User: The target is guanylate kinase from a Schekmanbacteria bacterium.

Target sequence: MVKNQRKRFSPSRLASKKIPLLIIVSAPSGSGKTTILKYLCSINKNLKYSISFTTREKRRGEKNGKHYHFIKKEEFLRLRKEGFFAEWAKVYGNYYGTSKKSIQSILSKGYDVVMDLDTKGAKSIKKIFRNAVTIFIMPPTIEELKKRLKKRKSDSDAEIEKRFSLAMKEISQISRYDYLVVNDNVREAGKKIIKIIEAEKSRVSRILND

Starting minibinder: QKSIASKMMEKLEKLLEEFLKDITREPPFGYRSQFKLFEKKAFENPDLRSLYLRYKNDDDDDDDVERERERE

Predicted complex (target, then binder):
Amino acid sequence: MVKNQRKRFSPSRLASKKIPLLIIVSAPSGSGKTTILKYLCSINKNLKYSISFTTREKRRGEKNGKHYHFIKKEEFLRLRKEGFFAEWAKVYGNYYGTSKKSIQSILSKGYDVVMDLDTKGAKSIKKIFRNAVTIFIMPPTIEELKKRLKKRKSDSDAEIEKRFSLAMKEISQISRYDYLVVNDNVREAGKKIIKIIEAEKSRVSRILND
Amino acid sequence: QKSIASKMMEKLEKLLEEFLKDITREPPFGYRSQFKLFEKKAFENPDLRSLYLRYKNDDDDDDDVERERERE
């Protein structure tokens, strides 16, 4: 135990001295992960979303350096070969990646950083950032999971079955995560994540190793 | 008539539903014992174990695996 710290003397000062956290969030597709993360960042001004690199073309209303770092495929592959990315994935023909430097830059400014990653990406980032906090988000029922996996009325049974198989693949890995949050209500799920962040900043191992 | 795979999928869904009910009560952080129970039940039936292990062991690193990514 570091010490018998008395929060009633200077609780806000003590909280400000805690180590910035990297928070990694994973969820089966369609679990409302993006909505929760947008809400979370809107109510927690010390939490920043990590901006990824992508080879996807910029869309109307998107800005380079705000939504993504938009780069060409050739540059992405070059950076990947040079070890620039802490993790990367190919999604629907486009590459997405997060630089170790980007994460470290946000942390060095004293902000907590959040990333949404699949289970493979979370495993990769955890190997590099061993103190990262990993959170898995589940829908509240299997019925809700299936409903959210059906993106369109016209989706075939084969497409839905493939998405469910991918979701099961991700769910089978949840024992590797530090925390599980059920997304029954976006606001309540966000509040639970805030509580996790606060608790993690109070861990003796993090305070002692600062 | 339903295939063996379809029947096992239904059983897996029922086990997952039990797991979700157990963890929804309290607390939101304590899920590992309930998840271990879910897996134990999945392993008791050889056909269900075979299906579930395909998911659990099918996390190979494939650079071309397509994934749906939610948009911000």

Advisor: All structures here are computed, and each change in binding reflects how a prediction model rates that variant's interface, with nothing measured.

User: What do E17N, Y31L and E70I do as a first step?

Advisor: The predicted effect is negative, so the start remains the working design. In binder helix 2, Tyr31 hydrogen-bonds to the backbone of target Ile174 and Tyr177. Leucine, with no hydroxyl, keeps only the packing on target Tyr179 and Leu180, and the pose shifts. Binder Asn17 trades packing on target Thr141 for a hydrogen bond to Glu143, while position 70 has no steady contact either way.

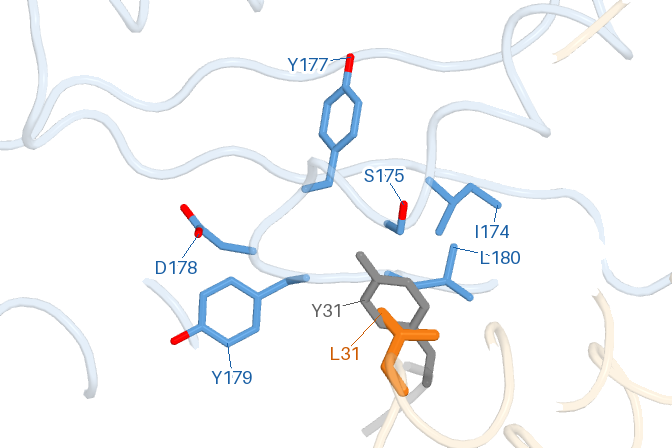
Y31L near target Ile174, Tyr177 and Leu180, with the old side chain gray, the new one orange and target residues blue. Here and below, any dashes link polar atoms that lie close in one sampled model; the text follows the consensus of the predictions, so the two can differ.

User: What about E13A, T24D and D63P?

Advisor: A large predicted loss, with no reliable pose. Binder Glu13, in helix 1, forms a salt bridge with target Lys146 and rests against Ile142 and Phe164. Alanine lacks that charge and reach, a plausible cause, since binder Thr24 and Asp63 only graze the target.

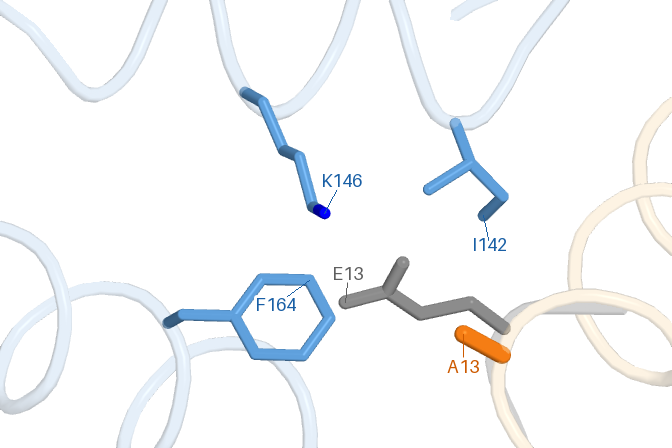
E13A, overlaid on the earlier pose, near target Ile142, Lys146 and Phe164.

User: And L20F, F29E and Y31F?

Advisor: They are predicted to be very damaging, and the model cannot place the binder confidently. Phenylalanine may crowd the site where binder Leu20 meets target Met138, Thr141 and Ile142, and at 31 it removes the hydrogen-bonding hydroxyl. Binder Phe29 has no steady contact to lose.

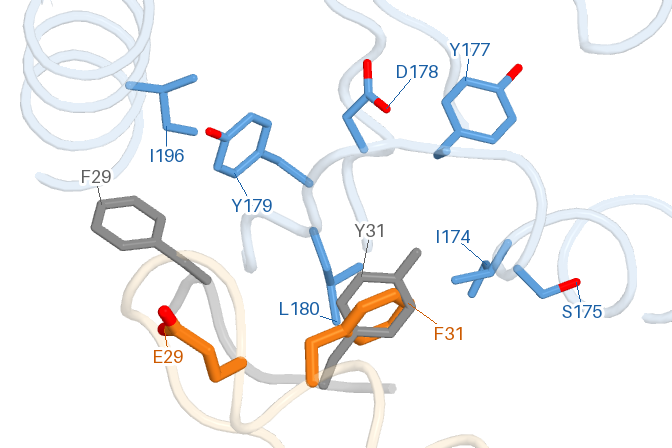
Y31F and F29E near target Ile174, Tyr177 and Tyr179.

User: How do L16F and L20M fare in helix 1?

Advisor: The pair is inferior by the score. Binder Phe16 keeps target Ile142 and Ile171 but exchanges Met168 for Met138. Binder Met20 keeps Met138 and moves from Thr141 and Ile142 to Pro140. Binder Glu17 also loses its hydrogen bond to the target Ile142 backbone. Both swaps remain hydrophobic, so shape probably matters here.

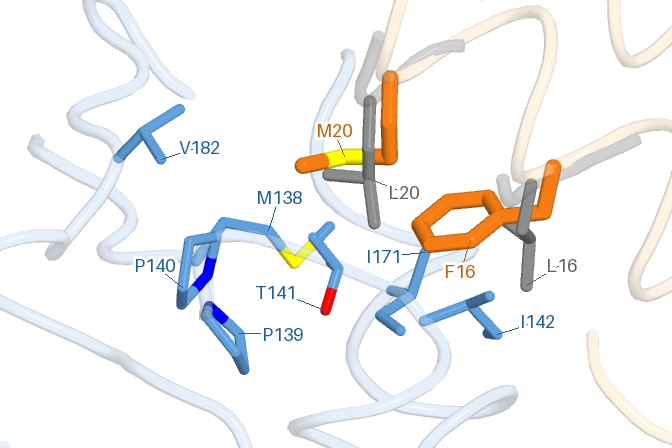
L20M and L16F near target Met138, Pro140, Ile142 and Ile171.

User: What happens with F19L and D59E?

Advisor: The predicted effect is strongly negative, and no dependable pose emerges. Binder Phe19 lies against target Leu180, which a smaller leucine may cover less well. Binder Asp59, in helix 3, bonds to target Lys120 through its backbone, so the contacts say little about lengthening its side chain.

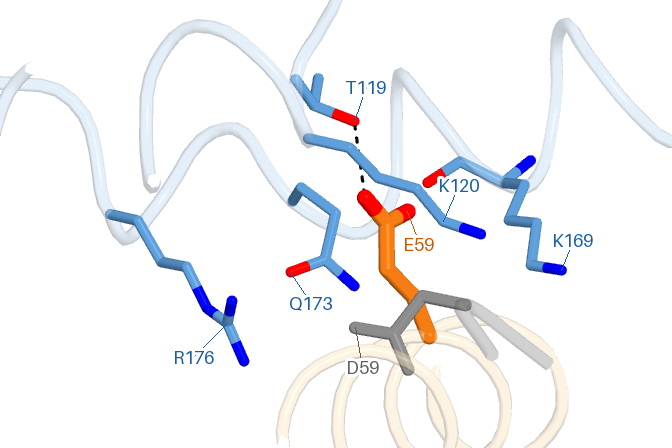
D59E near target Lys120, Lys169 and Gln173.

User: And E17N with D59Y?

Advisor: A large predicted gain, and this becomes the working design. Binder Tyr59 keeps the backbone bond to target Lys120, adds a hydrogen bond to that residue's backbone, and packs against Thr119, Lys120, Lys169, Glu170 and Gln173. A ring suits the carbon-rich stems of the longer polar side chains.

Binder Asn17 retains its contacts with target Thr141 and Ile142 and bonds to Glu143, which glutamate would tend to repel. The pose shifts, and neither swap is isolated, so either may contribute.

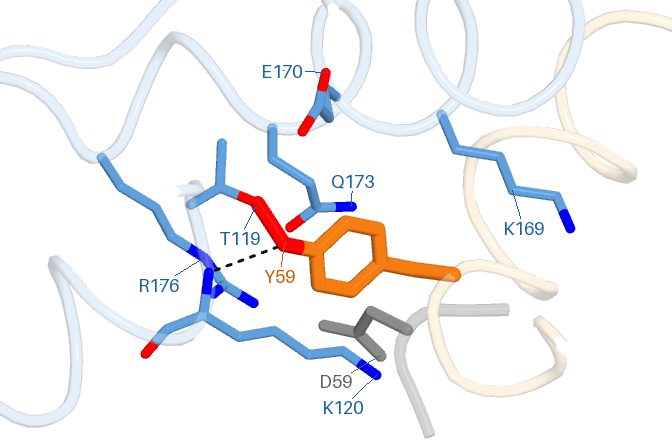
D59Y near target Thr119, Lys120, Lys169, Glu170 and Gln173.

User: From there, what do Y31I, E66G and E70Y do?

Advisor: They are predicted to be damaging. Binder Ile31 touches only target Leu180, giving up tyrosine's hydrogen bonds and broader packing. In the binder's tail, Gly66 loses the packing and backbone bond to target Lys90, and Tyr70 merely brushes Trp88. The pose moves too.

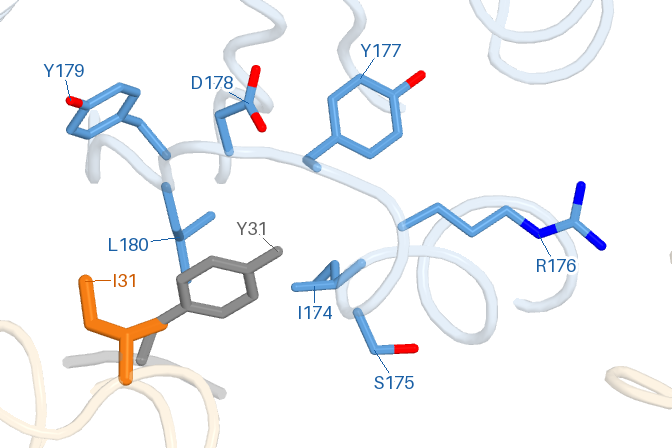
Y31I near target Ile174, Tyr177 and Leu180.

User: What about Y31L, D58A and R67G?

Advisor: The variant is far inferior by the score. Binder Leu31 holds only target Tyr179 and Leu180, and Gly67 gives up arginine's salt bridge to target Asp118 and packing on Lys120. Binder position 58 hardly touches the target either way. Losing polar anchors at separate sites may explain the shifted pose.

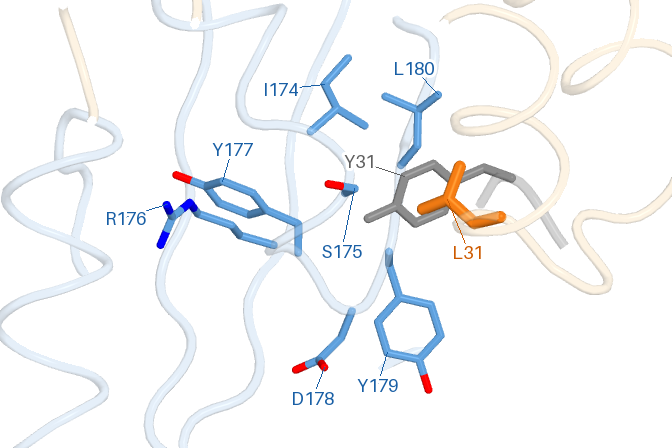
Y31L beside target Ile174, Tyr179 and Leu180.

User: How about E13W, Y52H and Y55E?

Advisor: The prediction is a large loss, without a trustworthy pose. Tryptophan cannot replace binder Glu13's salt bridge to target Lys146. In helix 3, binder Tyr52 rests on target Ser172, and Tyr55 covers Ser165, Met168 and Lys169. Smaller, more polar replacements may pack poorly there, though any of these swaps could be responsible.

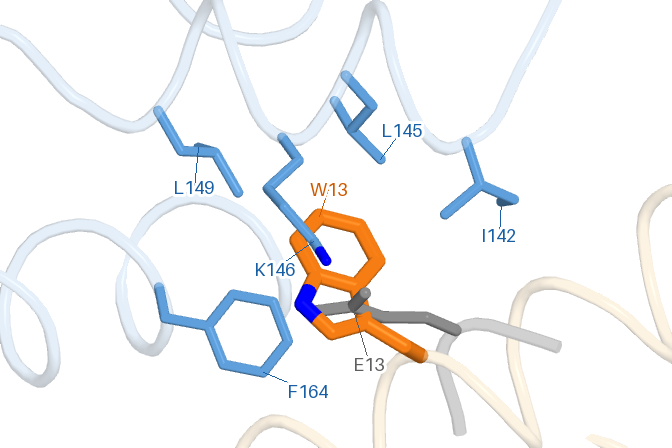
E13W near target Ile142, Lys146 and Phe164.

User: And Y31L with E72Q?

Advisor: The predicted effect is strongly negative. Binder position 72 has no steady contact before or after, which points toward Leu31. It still packs on target Ile174, Tyr179 and Leu180, but tyrosine's hydrogen bonds are gone. The pose shifts, and neighboring binder Arg32 loses its bond to the target Tyr177 backbone.

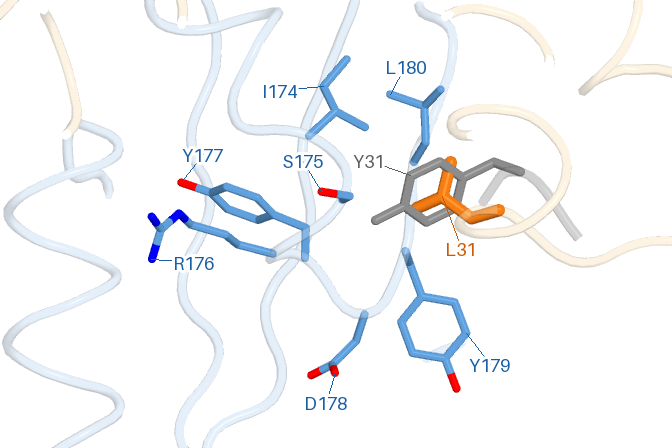
Y31L alongside target Ile174, Tyr177 and Tyr179.

User: What comes of L16A, L20V and E70D?

Advisor: They are predicted to be highly damaging, leaving the pose uncertain. Binder Leu16 covers target Ile142 and Met168, while Leu20 covers Met138, Pro140 and Thr141. Shrinking both probably leaves this largely nonpolar surface underfilled. Binder Glu70 has only glancing contacts to lose.

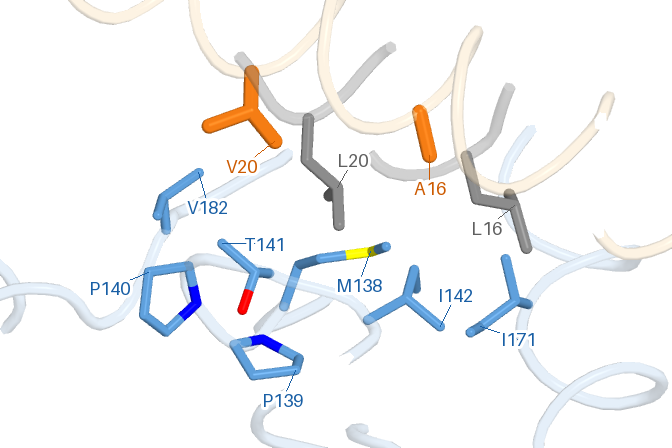
L20V and L16A near target Met138, Pro140 and Ile142.

User: What about Y31L with E70I?

Advisor: This pair is inferior by the score. Binder Ile70 picks up target Ser124, and binder Arg32 gains a salt bridge to target Asp178. Those apparently fail to offset Leu31's missing hydrogen bonds and the lost packing of binder Leu20 on target Pro140 and binder Ile23 on target Val182.

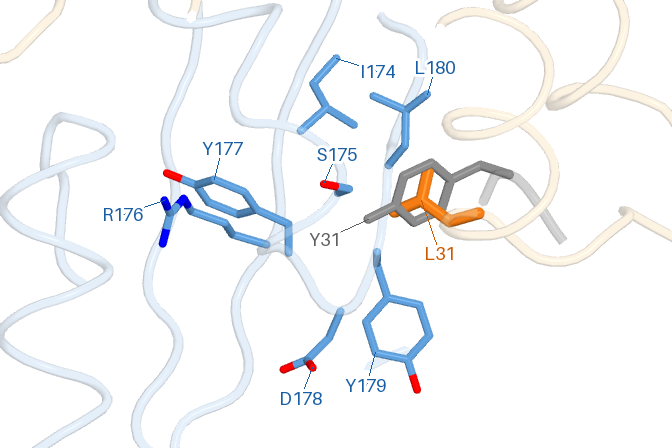
Y31L near target Tyr177, Asp178 and Leu180.

User: And Y31L with D58A?

Advisor: A large predicted loss. Binder Ala58 settles against target Lys169, and binder Arg67 makes new backbone contacts as the pose shifts. But Leu31 keeps only target Ile174 and Leu180, and binder Lys56 loses its backbone bond to target Gln173. Leucine's recurring losses with different partners suggest that this site prefers tyrosine.

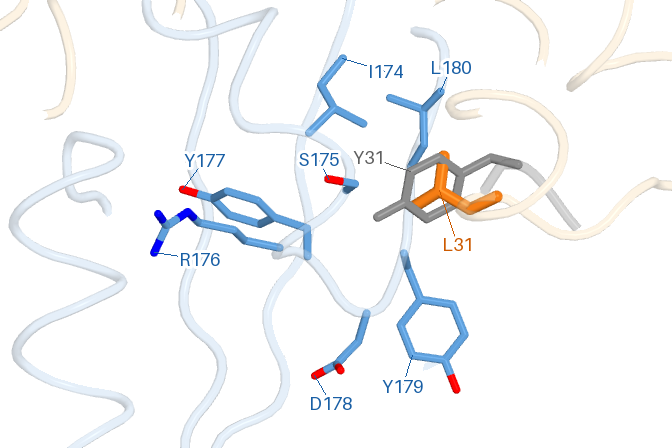
Y31L next to target Ile174, Ser175 and Leu180.

User: What do F19L, Y31F and Y59D do?

Advisor: The predicted effect is sharply negative, with no confident placement. The swaps remove binder Phe19's ring from target Ile174 and Leu180, Tyr31's hydroxyl, and Tyr59's ring from the patch around target Lys120. Their separate costs cannot be told apart.

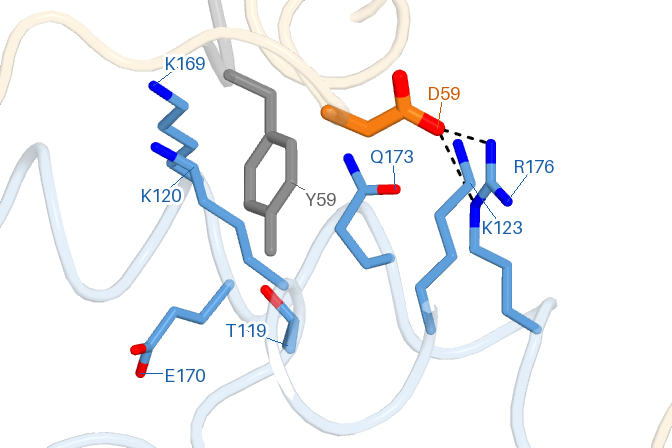
Y59D near target Lys120, Lys169, Glu170 and Gln173.

User: How do R32E, E66Y and E68L fare?

Advisor: They are predicted to be damaging. Binder Arg32 hydrogen-bonds to the backbone of target Ser175 and Tyr177, whereas glutamate cannot donate such bonds and scarcely reaches Tyr177. Binder Leu68 loses a hydrogen bond and most contact with target Trp88. Binder Tyr66 preserves the contacts with target Lys90, so the other swaps look likelier causes.

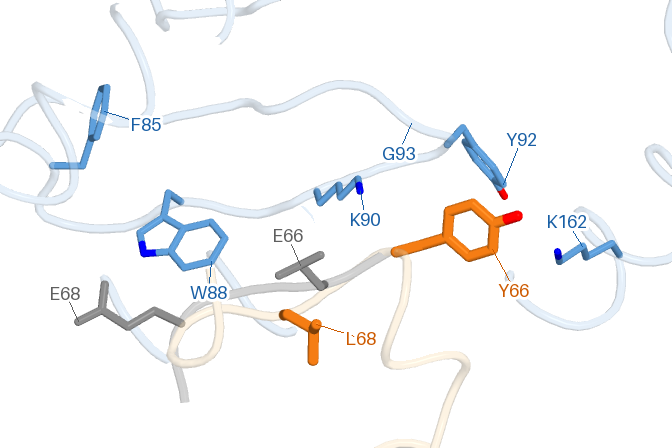
E66Y and E68L near target Trp88 and Lys90.

User: And E13W with F19H?

Advisor: The variant is far inferior by the score and has no reliable pose. Binder position 13 loses the charge that pairs with target Lys146, while 19 puts a polar ring where phenylalanine meets target Ile174 and Leu180. Either mismatch could matter.

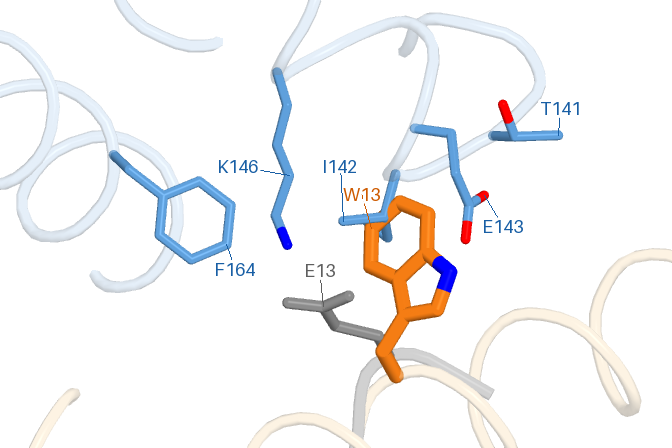
E13W, overlaid on the earlier pose, near target Ile142, Glu143 and Lys146.

User: What about K7I, F29G and E70I?

Advisor: These are predicted to be advantageous, and they join the working design. The contacts don't explain why. Binder position 7 has no steady contact before or after, Gly29 gives up most of the contact with target Tyr179, and Ile70 loses faint contacts with target Lys123, Ser124 and Lys127. No single swap can be credited.

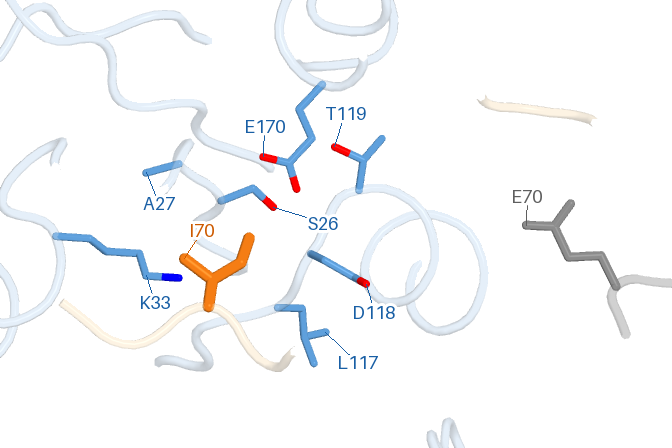
E70I, with the old binder overlaid on the new pose, near target Asp118, Thr119 and Glu170.

User: Which design is best overall?

Advisor: The one carrying K7I, E17N, F29G, D59Y and E70I. It is far superior to the start by the score, and its predicted interface is confident.

Final sequence: QKSIASIMMEKLEKLLNEFLKDITREPPGGYRSQFKLFEKKAFENPDLRSLYLRYKNDYDDDDDVERERIRE

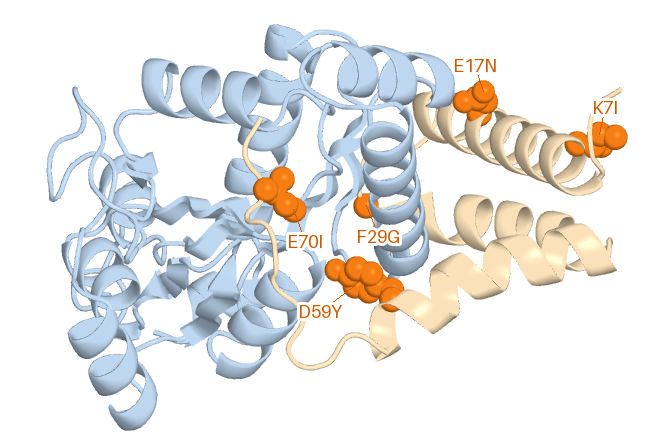
The final complex, with the target pale blue, the binder pale orange and side chains that differ from the start as orange spheres.

User: So what does this target want from a binder?

Advisor: The predictions favor a fitted hydrophobic face on binder helix 1: Met9, Leu12, Leu16, Phe19, Leu20 and Ile23 against target Met138, Ile142, Phe164, Met168, Ile174, Leu180 and Val182. Beside it, they favor an acid at binder 13 for target Lys146 and a neutral amide at 17 near target Glu143.

In helix 2, they favor binder Tyr31 and Arg32, which bond to the target backbone from Ile174 to Tyr177. In helix 3, binder Tyr55 covers target Met168 and Lys169, and Tyr59 fills the patch between target Lys120 and Gln173. In the tail, binder Arg67 pairs with target Glu87 and Asp118.

The predictions argue against replacing binder Tyr31 with a purely hydrophobic residue, resizing Leu16 and Leu20, removing the ring of Phe19 or the charge of Glu13, and putting acids at 32 or 59. Because the swaps come in groups, each preference is an inference, with Tyr31 the best supported.